Client: The target is a pyridoxamine 5'-phosphate oxidase N-terminal domain-containing protein from Chloroflexota: MTSQLSDWARQFLHELHYAVLSTLNPDGSAQLTTMWYVLGDDATIIMSTLTHVRKVKNLRRDARIAICVPDGNRYVSLSGQASICEEQSRVRRDIEQLVQRYVPDEAARPQTVELLFGQGRVSLHFTPEKVTEFSL

The starting nanobody, numbered sequentially along the chain, is: QVQLVESGGGMVQPGGSLRLSCAASGFIFSNDILSWVRRAPGKGPEWVSVIRLPNGKTSYADSVEGRFTISRDNAKNTLYLQMNSLKPEDTALYYCARLAVGEDIVKYYWGQGTQVTVSS

The predicted pose of the binder on its target:
């Protein structure tokens, strides 16, 4: 049940990277998209996306989720079972965490949170069950 | 590749004017938040002005409102900051920034900056 991230993998995931997200289409093929993420204190991966997109429909049907976070010769791959959070106060807090990570301009953050939250979003959460890491 | 290149900085006396330019490449102005940010010596970044695309709504920090004007030229893919009635407190490295807002990512870009020095 619990996969433990090594210190290297935790540090790598805290660096500013983007993930490639994989979800399963109805025919079993993979849908791949880029995805912003944040690693929470409890080792949960937190992501934000629009409510009515294919990746969310895919995860409602089949919760198997994976991300690959690449950086040149290095990467971390994580997989697990997704939960979709629609509770608005948590959705907003997750957006705030993501904006804090990806928007270094502190003055722009409140506008960005309001824009994103107003689009109609869900949060995607998973705790890594399998971890692969690679560094040359 | 997205690039933002600032120019137009220099040394000017108090009360003077400068116009900064930010030449953008690697993207077309669309659903972006474009801004001017400054960093005075020994201080963190301070937001100066923003223009929200596509509607063109602008906002200014209280410290510059009435003196600075943000604008854009779509044909030249260039953002501008007209700075009037400059004060020594306006001395800073000025850079333009782009917040690209997608459905699944938000990405922040910034240029290397152009120096503005206001002194007697």
């Amino acid at each position: 049940m619990t996969s433990q991230l090594s210190d290297w993998a935790r540090q790598f995931l805290h660096e500013l990277h983007y993930a490639v997200l994989s979800t399963l289409n109805p025919d079993g093929s993979a849908q791949l998209t880029t995805m912003w993420y944040v690693l929470g204190d409890d080792a949960t991966i937190i992501m934000s996306t629009l409510t009515h997109v294919r990746k969310v429909k895919n995860l409602r049907r089949d919760a198997r989720i994976a991300i690959c976070v690449p950086d040149g010769n290095r990467y971390v791959s994580l997989s697990g079972q997704a939960s979709i959070c629609e509770e608005q106060s948590r959705v907003r807090r997750d957006i705030e965490q993501l904006v804090q990570r990806y928007v270094p301009d502190e003055a722009a953050r409140p506008q960005t949170v309001e824009l994103l939250f107003g689009q109609g979003r869900v949060s995607l959460h998973f705790t890594p069950e399998k971890v692969t890491e690679f560094s040359l | 590749q997205v690039q933002l290149v600032e120019s137009g900085g220099g040394m000017v006396q108090p009360g003077g004017s400068l116009r900064l330019s930010c030449a953008a490449s690697g993207f077309i102005f669309s659903n972006d938040i474009l801004s001017w940010v400054r960093r005075a010596p020994g201080k963190g970044p301070e937001w100066v002005s923003v223009i929200r695309l596509p509607n063109g709504k602008t906002s200014y920090a209280d410290s510059v409102e009435g003196r600075f004007t943000i604008s854009r030229d779509n044909a030249k893919n260039t953002l501008y900051l007209q700075m009037n009635s400059l004060k020594p407190e306006d001395t800073a490295l000025y850079y333009c920034a782009r917040l690209a807002v997608g459905e699944d990512i938000v990405k922040y870009y910034w240029g290397q900056g152009t120096q503005v020095t206001v002194s007697s």

Consultant: All structures and binding outcomes here are computed rather than measured.

Client: Tell me what I33F+Y108G in the binder does to affinity.

Consultant: Lowers it, by prediction. In the starting design, our reference, CDR1's I33 rests on target L115, while CDR3's Y108 lies against the target's V103, P104 and D105 and hydrogen bonds to D105. The variant has no reliable placement. Glycine gives up the ring and hydroxyl, and phenylalanine may crowd the target helix, so either could be responsible.

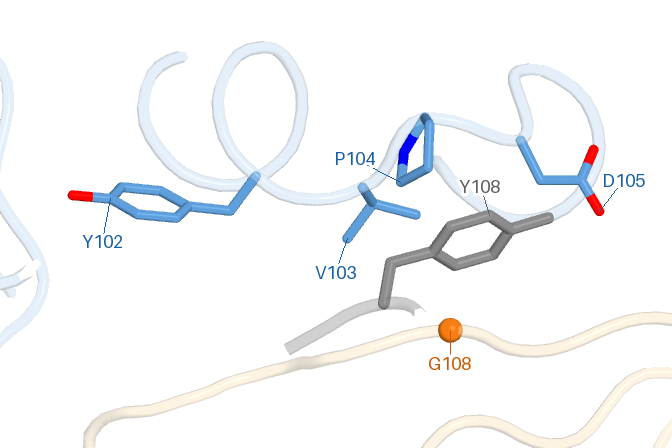
Y108G beside target V103, P104 and D105, with the old side chain gray, the new residue orange and the target's residues blue. Throughout, dashed lines are the polar contacts of just the one model drawn; some don't hold up in repeat predictions, and the text doesn't count them.

Client: Would V106R outcompete the reference for the target?

Consultant: No, it is predicted to lose. CDR3's V106 nestles against target W36 and L116, and its backbone hydrogen bonds to target Y18. No convincing complex emerges with arginine, probably because a long, charged side chain suits that greasy spot poorly.

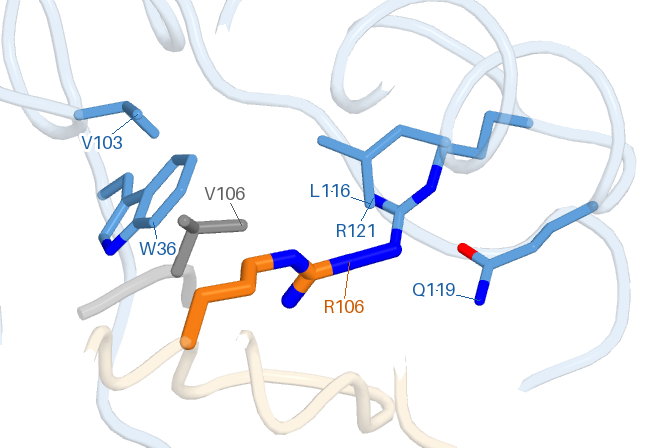
V106R among target W36, L116 and R121.

Client: Is D104P worse at binding than the reference?

Consultant: Yes, worse as modelled. CDR3's D104 touches target M35, pairs backbones with W36, hydrogen bonds to T49 and forms a salt bridge with K55. The variant's position is uncertain, but proline lacks both the charge and a backbone NH, so it would plausibly disrupt that network.

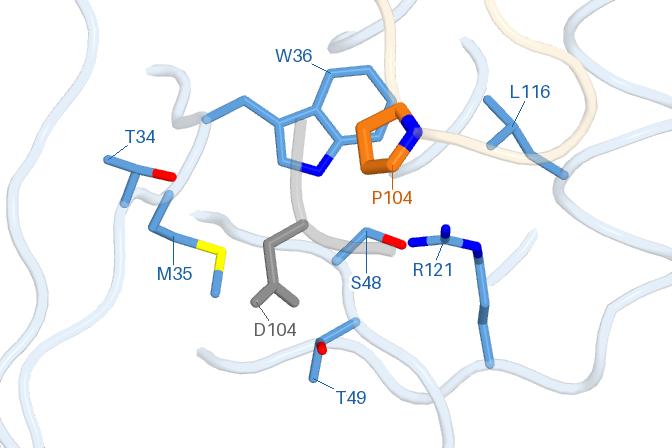
D104P laid onto the earlier design's pose, near target M35, W36 and T49.

Client: My claim is that I33P+L99F+D104Q binds better than the reference. Agree or disagree?

Consultant: Disagree; predicted binding is worse. In the reference, I33 and CDR3's L99 meet the target helix at L115 and T112 respectively, and D104 pairs with target K55. This design cannot be placed with confidence. Losing the charge is one suspect, but proline could also distort CDR1, and phenylalanine adds bulk.

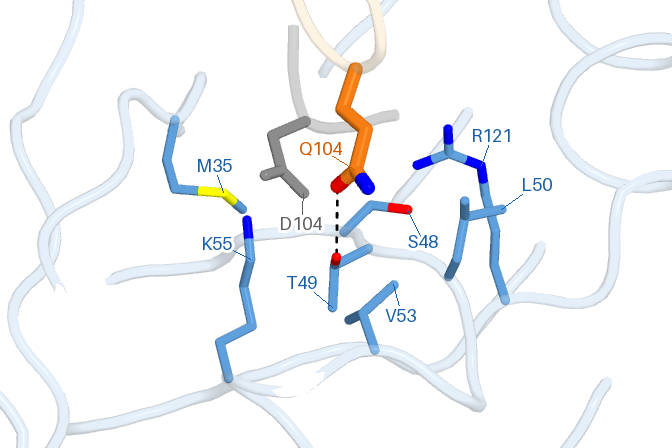
D104Q near target M35, T49 and K55.

Client: What does L99N+D104Y do to affinity?

Consultant: It lowers the computed affinity, leaving the binding arrangement unclear. Asparagine puts a polar group where leucine leans on target T112, and tyrosine puts a large neutral ring where aspartate meets target T49 and K55. Their effects can't be separated.

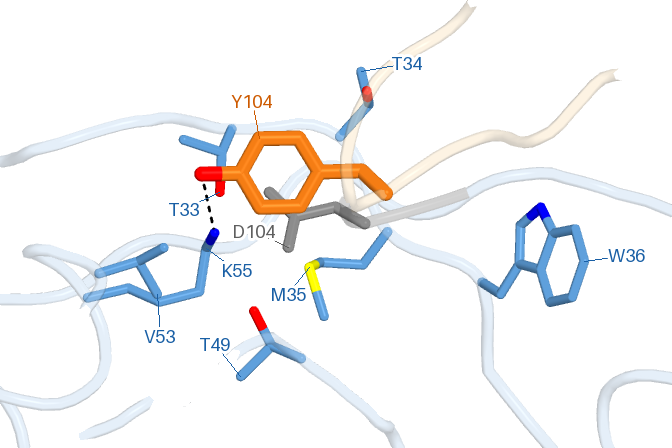
D104Y near target W36, T49 and K55.

Client: Would L99D alone outcompete the reference?

Consultant: No, it is expected to lose. L99 lies against target T112, and with aspartate there is no trustworthy fit. A likely cost is partly burying a charge where a nonpolar side chain sits comfortably.

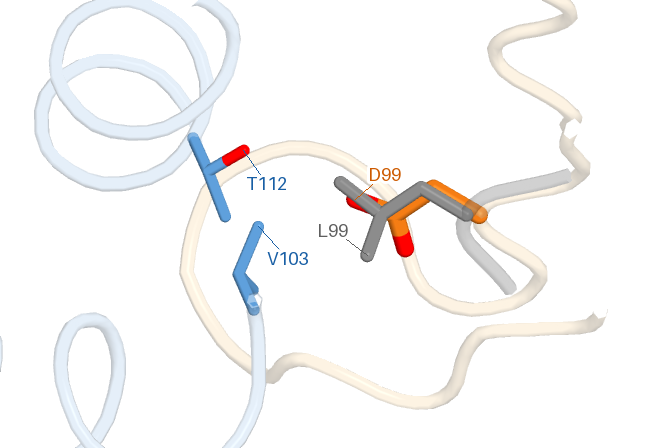
L99D laid onto the earlier design's pose, beside target V103 and T112.

Client: Is V101I+K107R a worse binder than the reference?

Consultant: No, it's predicted to be better, and becomes the reference. In CDR3, V101 only grazes target L115, L116 and Q119, and K107 just brushes target Y18. Now I101 settles against L115 and R107 against Y18. Isoleucine has more hydrophobic reach, and arginine's flat end suits aromatic rings, so either or both may help.

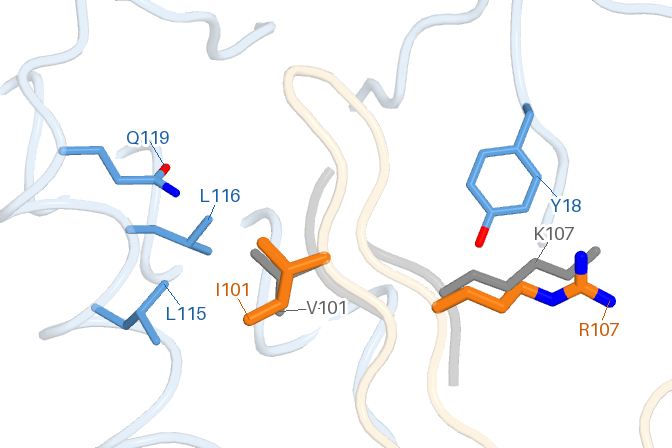
V101I+K107R with target Y18, L115, L116 and Q119.

Client: Suppose I claim I101Y+E103Q+Y108L improves on that reference. Do you agree?

Consultant: I disagree; modelled binding is far worse, with no dependable pose. The reference has I101 on target L115, E103 on target L50 with a backbone hydrogen bond to R121, and Y108 across the target's V103 to D105 loop and A108. Tyrosine may be too large at 101, and leucine at 108 cannot supply the hydroxyl for bonding to D105, but no swap is isolated.

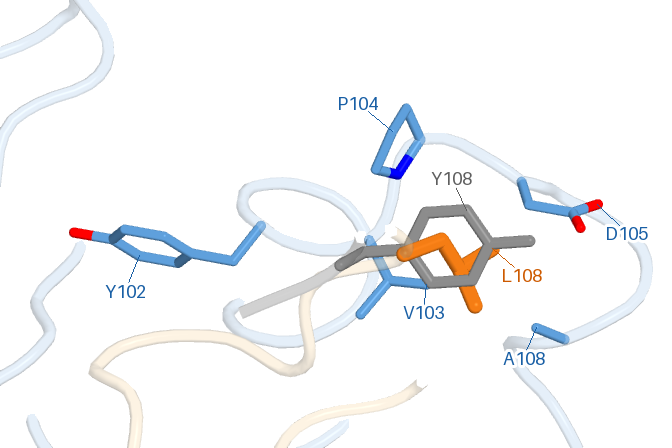
Y108L laid onto the earlier design's pose, by target V103, P104, D105 and A108.

Client: Tell me what R52P does to affinity.

Consultant: Raises it, in the prediction, so the swap is kept. CDR2's R52 hardly reaches target Q111 and L115, whereas proline sits against Q111. Binder L53 now meets target L115, and framework W47 meets target P104 and D105. In exchange, L99 leaves target T112, V106 leaves target L116, and Y108 loses its hydrogen bond to D105. A compact, rigid residue may let CDR2 approach the helix more closely.

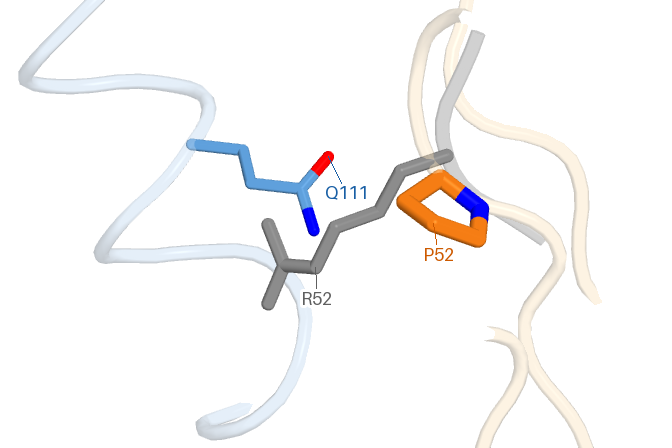
R52P beside target Q111, with the old binder laid onto the new pose.

Client: Would I101V+D104L+I105F win against the reference?

Consultant: No, it is predicted to lose badly. I101 spans target T112, L115 and L116, D104 holds its polar network, and I105 fits against target Y18, T34, M35 and W36. The variant's contacts are unresolved, but it trims the first side chain, removes the second's charge and enlarges the third, any of which could hurt.

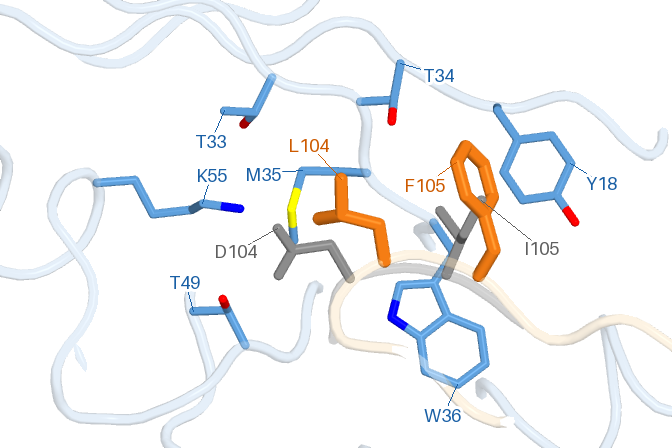
D104L+I105F among target Y18, T34, M35, W36 and K55.

Client: Is L53S+R107L worse at binding than the reference?

Consultant: Yes, far worse by computation, and no clear binding mode appears. L53 covers target L115 and R107 lies on target Y18. Serine offers little hydrophobic surface, and leucine lacks arginine's reach and charge. This design alone can't say which matters more.

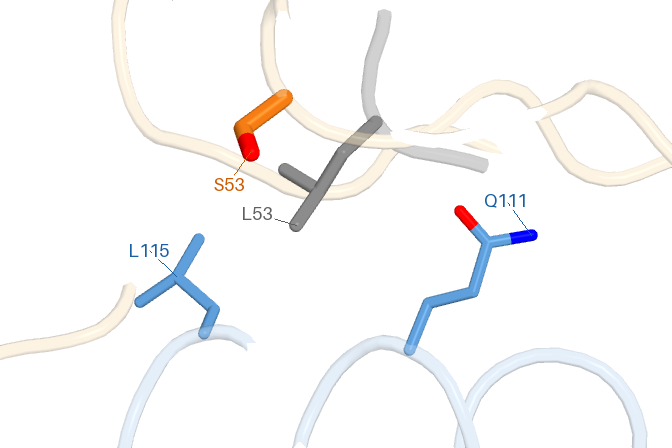
L53S near target Q111 and L115.

Client: Claim: D104I+R107S is a better binder than the reference. Agree?

Consultant: Disagree; it is expected to bind far worse. Isoleucine cannot reproduce D104's bonds to target T49 and K55, and serine is probably too short to replace R107 on target Y18. Both points are inferences, since the variant finds no credible placement.

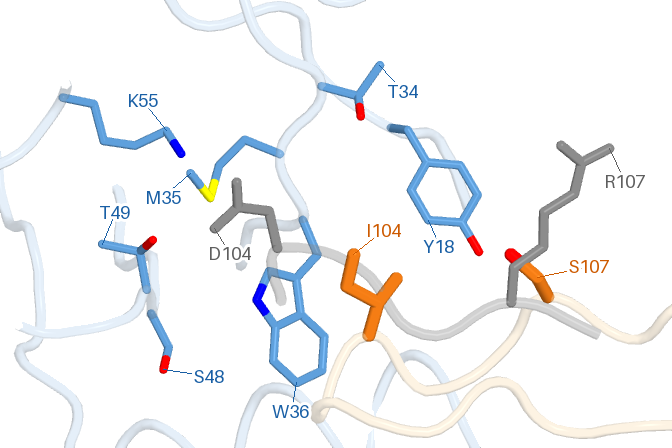
D104I+R107S laid onto the earlier design's pose, near target Y18, W36, T49 and K55.

Client: How does L99V+E103A change affinity?

Consultant: It raises the predicted affinity, and both swaps join the reference. Their own contacts don't explain it: V99 touches target V103 as leucine does, and A103 keeps glutamate's contact with target L50 and backbone bond to R121. The acid thus seems dispensable. Elsewhere, binder S35 gains a hydrogen bond to target D105, W47 trades target P104 for A107, and V106 regains target L116. Binder D104 loses a backbone bond to target W36, and Y108 slips off target V103.

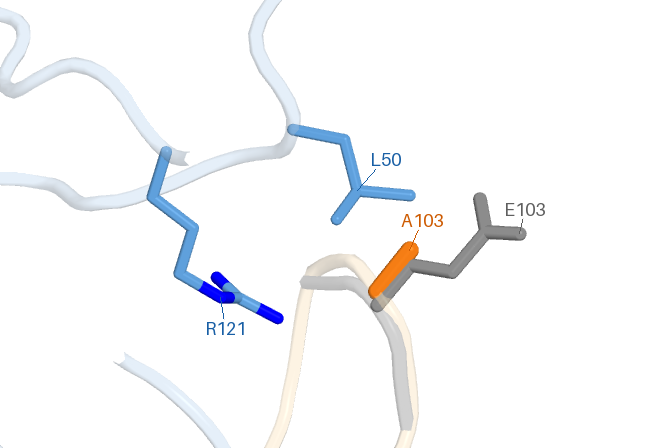
E103A with target L50 and R121.

Client: Would D104N+V106Y+Y108L outcompete this reference?

Consultant: No, the prediction puts it far behind, without a settled pose. Asparagine keeps D104's shape but cannot form the salt bridge with target K55. Tyrosine may overfill V106's place by target W36 and L116, and leucine removes Y108's ring and hydroxyl from target P104 and D105. The blame could be shared.

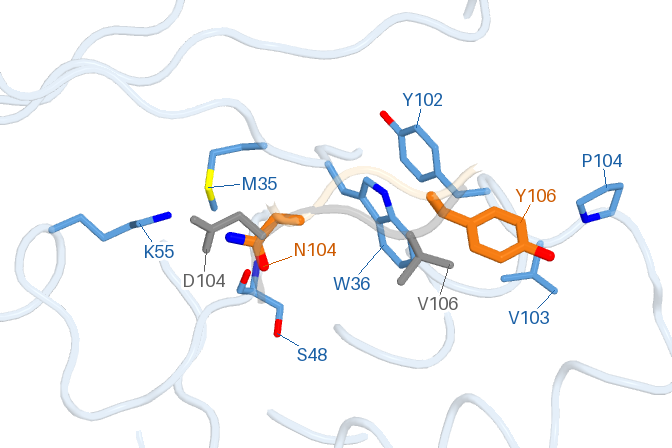
D104N+V106Y near target M35, W36, K55 and V103.

Client: Does N31V+L53S+P54W bind worse than the reference?

Consultant: No, it's modelled as better, and takes over as the reference. P54 has no lasting contact, but tryptophan lies across target Q111 and L115. S53 gives up leucine's hold on L115, while CDR1's position 31 goes from no stable contact to skimming it. Binder I33 gains target A108, V50 gains target A107, and K57 makes a backbone hydrogen bond to Q111. Lost are the hydrogen bonds from G102 to target R121 and Y108 to target D105, and V106's contact with target L116. The broad ring plausibly takes over leucine's job, though it can't be credited alone.

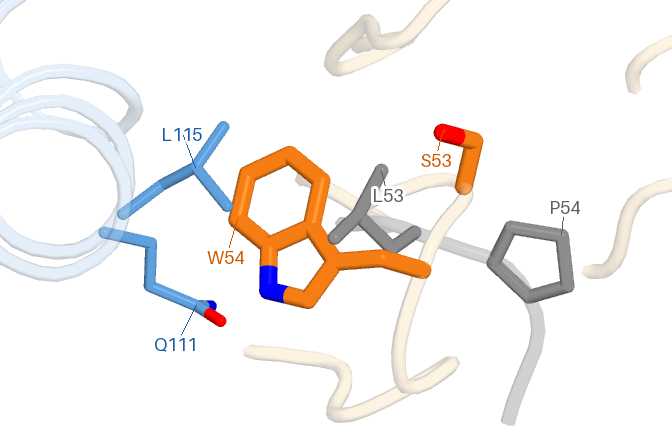
L53S+P54W beside target Q111 and L115.

Client: I claim A103I+I105N+Y108D binds better than the reference. Agree or disagree?

Consultant: Disagree; computed binding is far worse. I103 keeps alanine's contacts with target L50 and R121. N105 retains target Y18 but loses T34, and D108 retains target P104 but loses D105, although V106 picks up target V103. Reduced hydrophobic packing and repulsion between D108 and target D105 are both plausible causes.

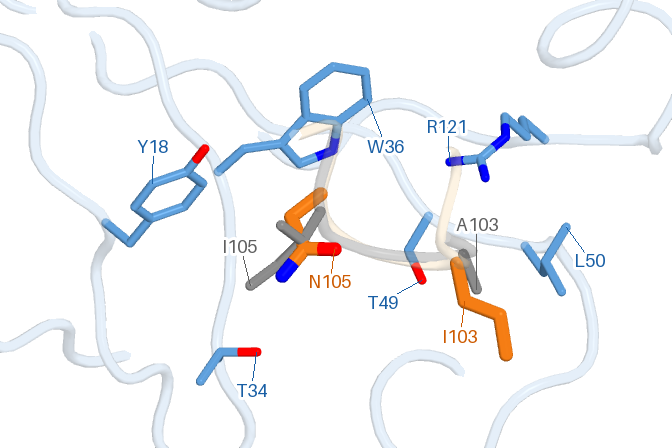
A103I+I105N with target Y18, T34, L50 and R121.

Client: Which design is best overall?

Consultant: The one carrying N31V+R52P+L53S+P54W+L99V+V101I+E103A+K107R. It is predicted to bind far better than the start, with a confidently modelled interface: QVQLVESGGGMVQPGGSLRLSCAASGFIFSVDILSWVRRAPGKGPEWVSVIPSWNGKTSYADSVEGRFTISRDNAKNTLYLQMNSLKPEDTALYYCARVAIGADIVRYYWGQGTQVTVSS

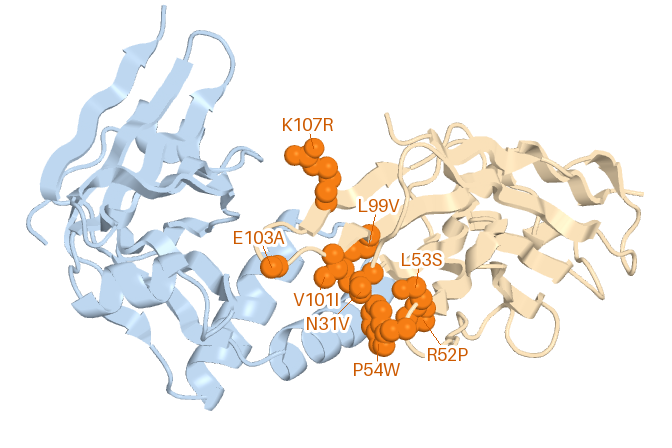
The whole final complex, with the target pale blue, the binder pale orange and side chains that differ from the start as orange spheres.

Client: So what does this target want from a binder?

Consultant: The predictions favor a CDR3 anchored by aspartate at 104, pairing backbones with target W36 and bonding to T49 and K55. Every design replacing it fares worse, though only proline appears as a lone swap. Beside it, they favor branched nonpolar I105 and V106 against target Y18, T34 and W36, arginine at 107 on Y18, and tyrosine at 108 on target P104 and D105. Alanine suffices at binder 103, where the bond to target R121 involves backbone.

Along the target helix from A107 to L116, they favor mostly nonpolar cover from binder I33, W47, V50, compact P52, aromatic W54 and I101, with V99 on nearby target V103. Hydrogen bonds from binder N55 and K57 to target Q111, and S35 to target D105, complete the surface.

They disfavor aspartate at binder 99, arginine at 106 and proline at 104. Less certainly, because those swaps come in groups, they also argue against removing the charge at 104, replacing I105 or R107, and losing the ring at 108.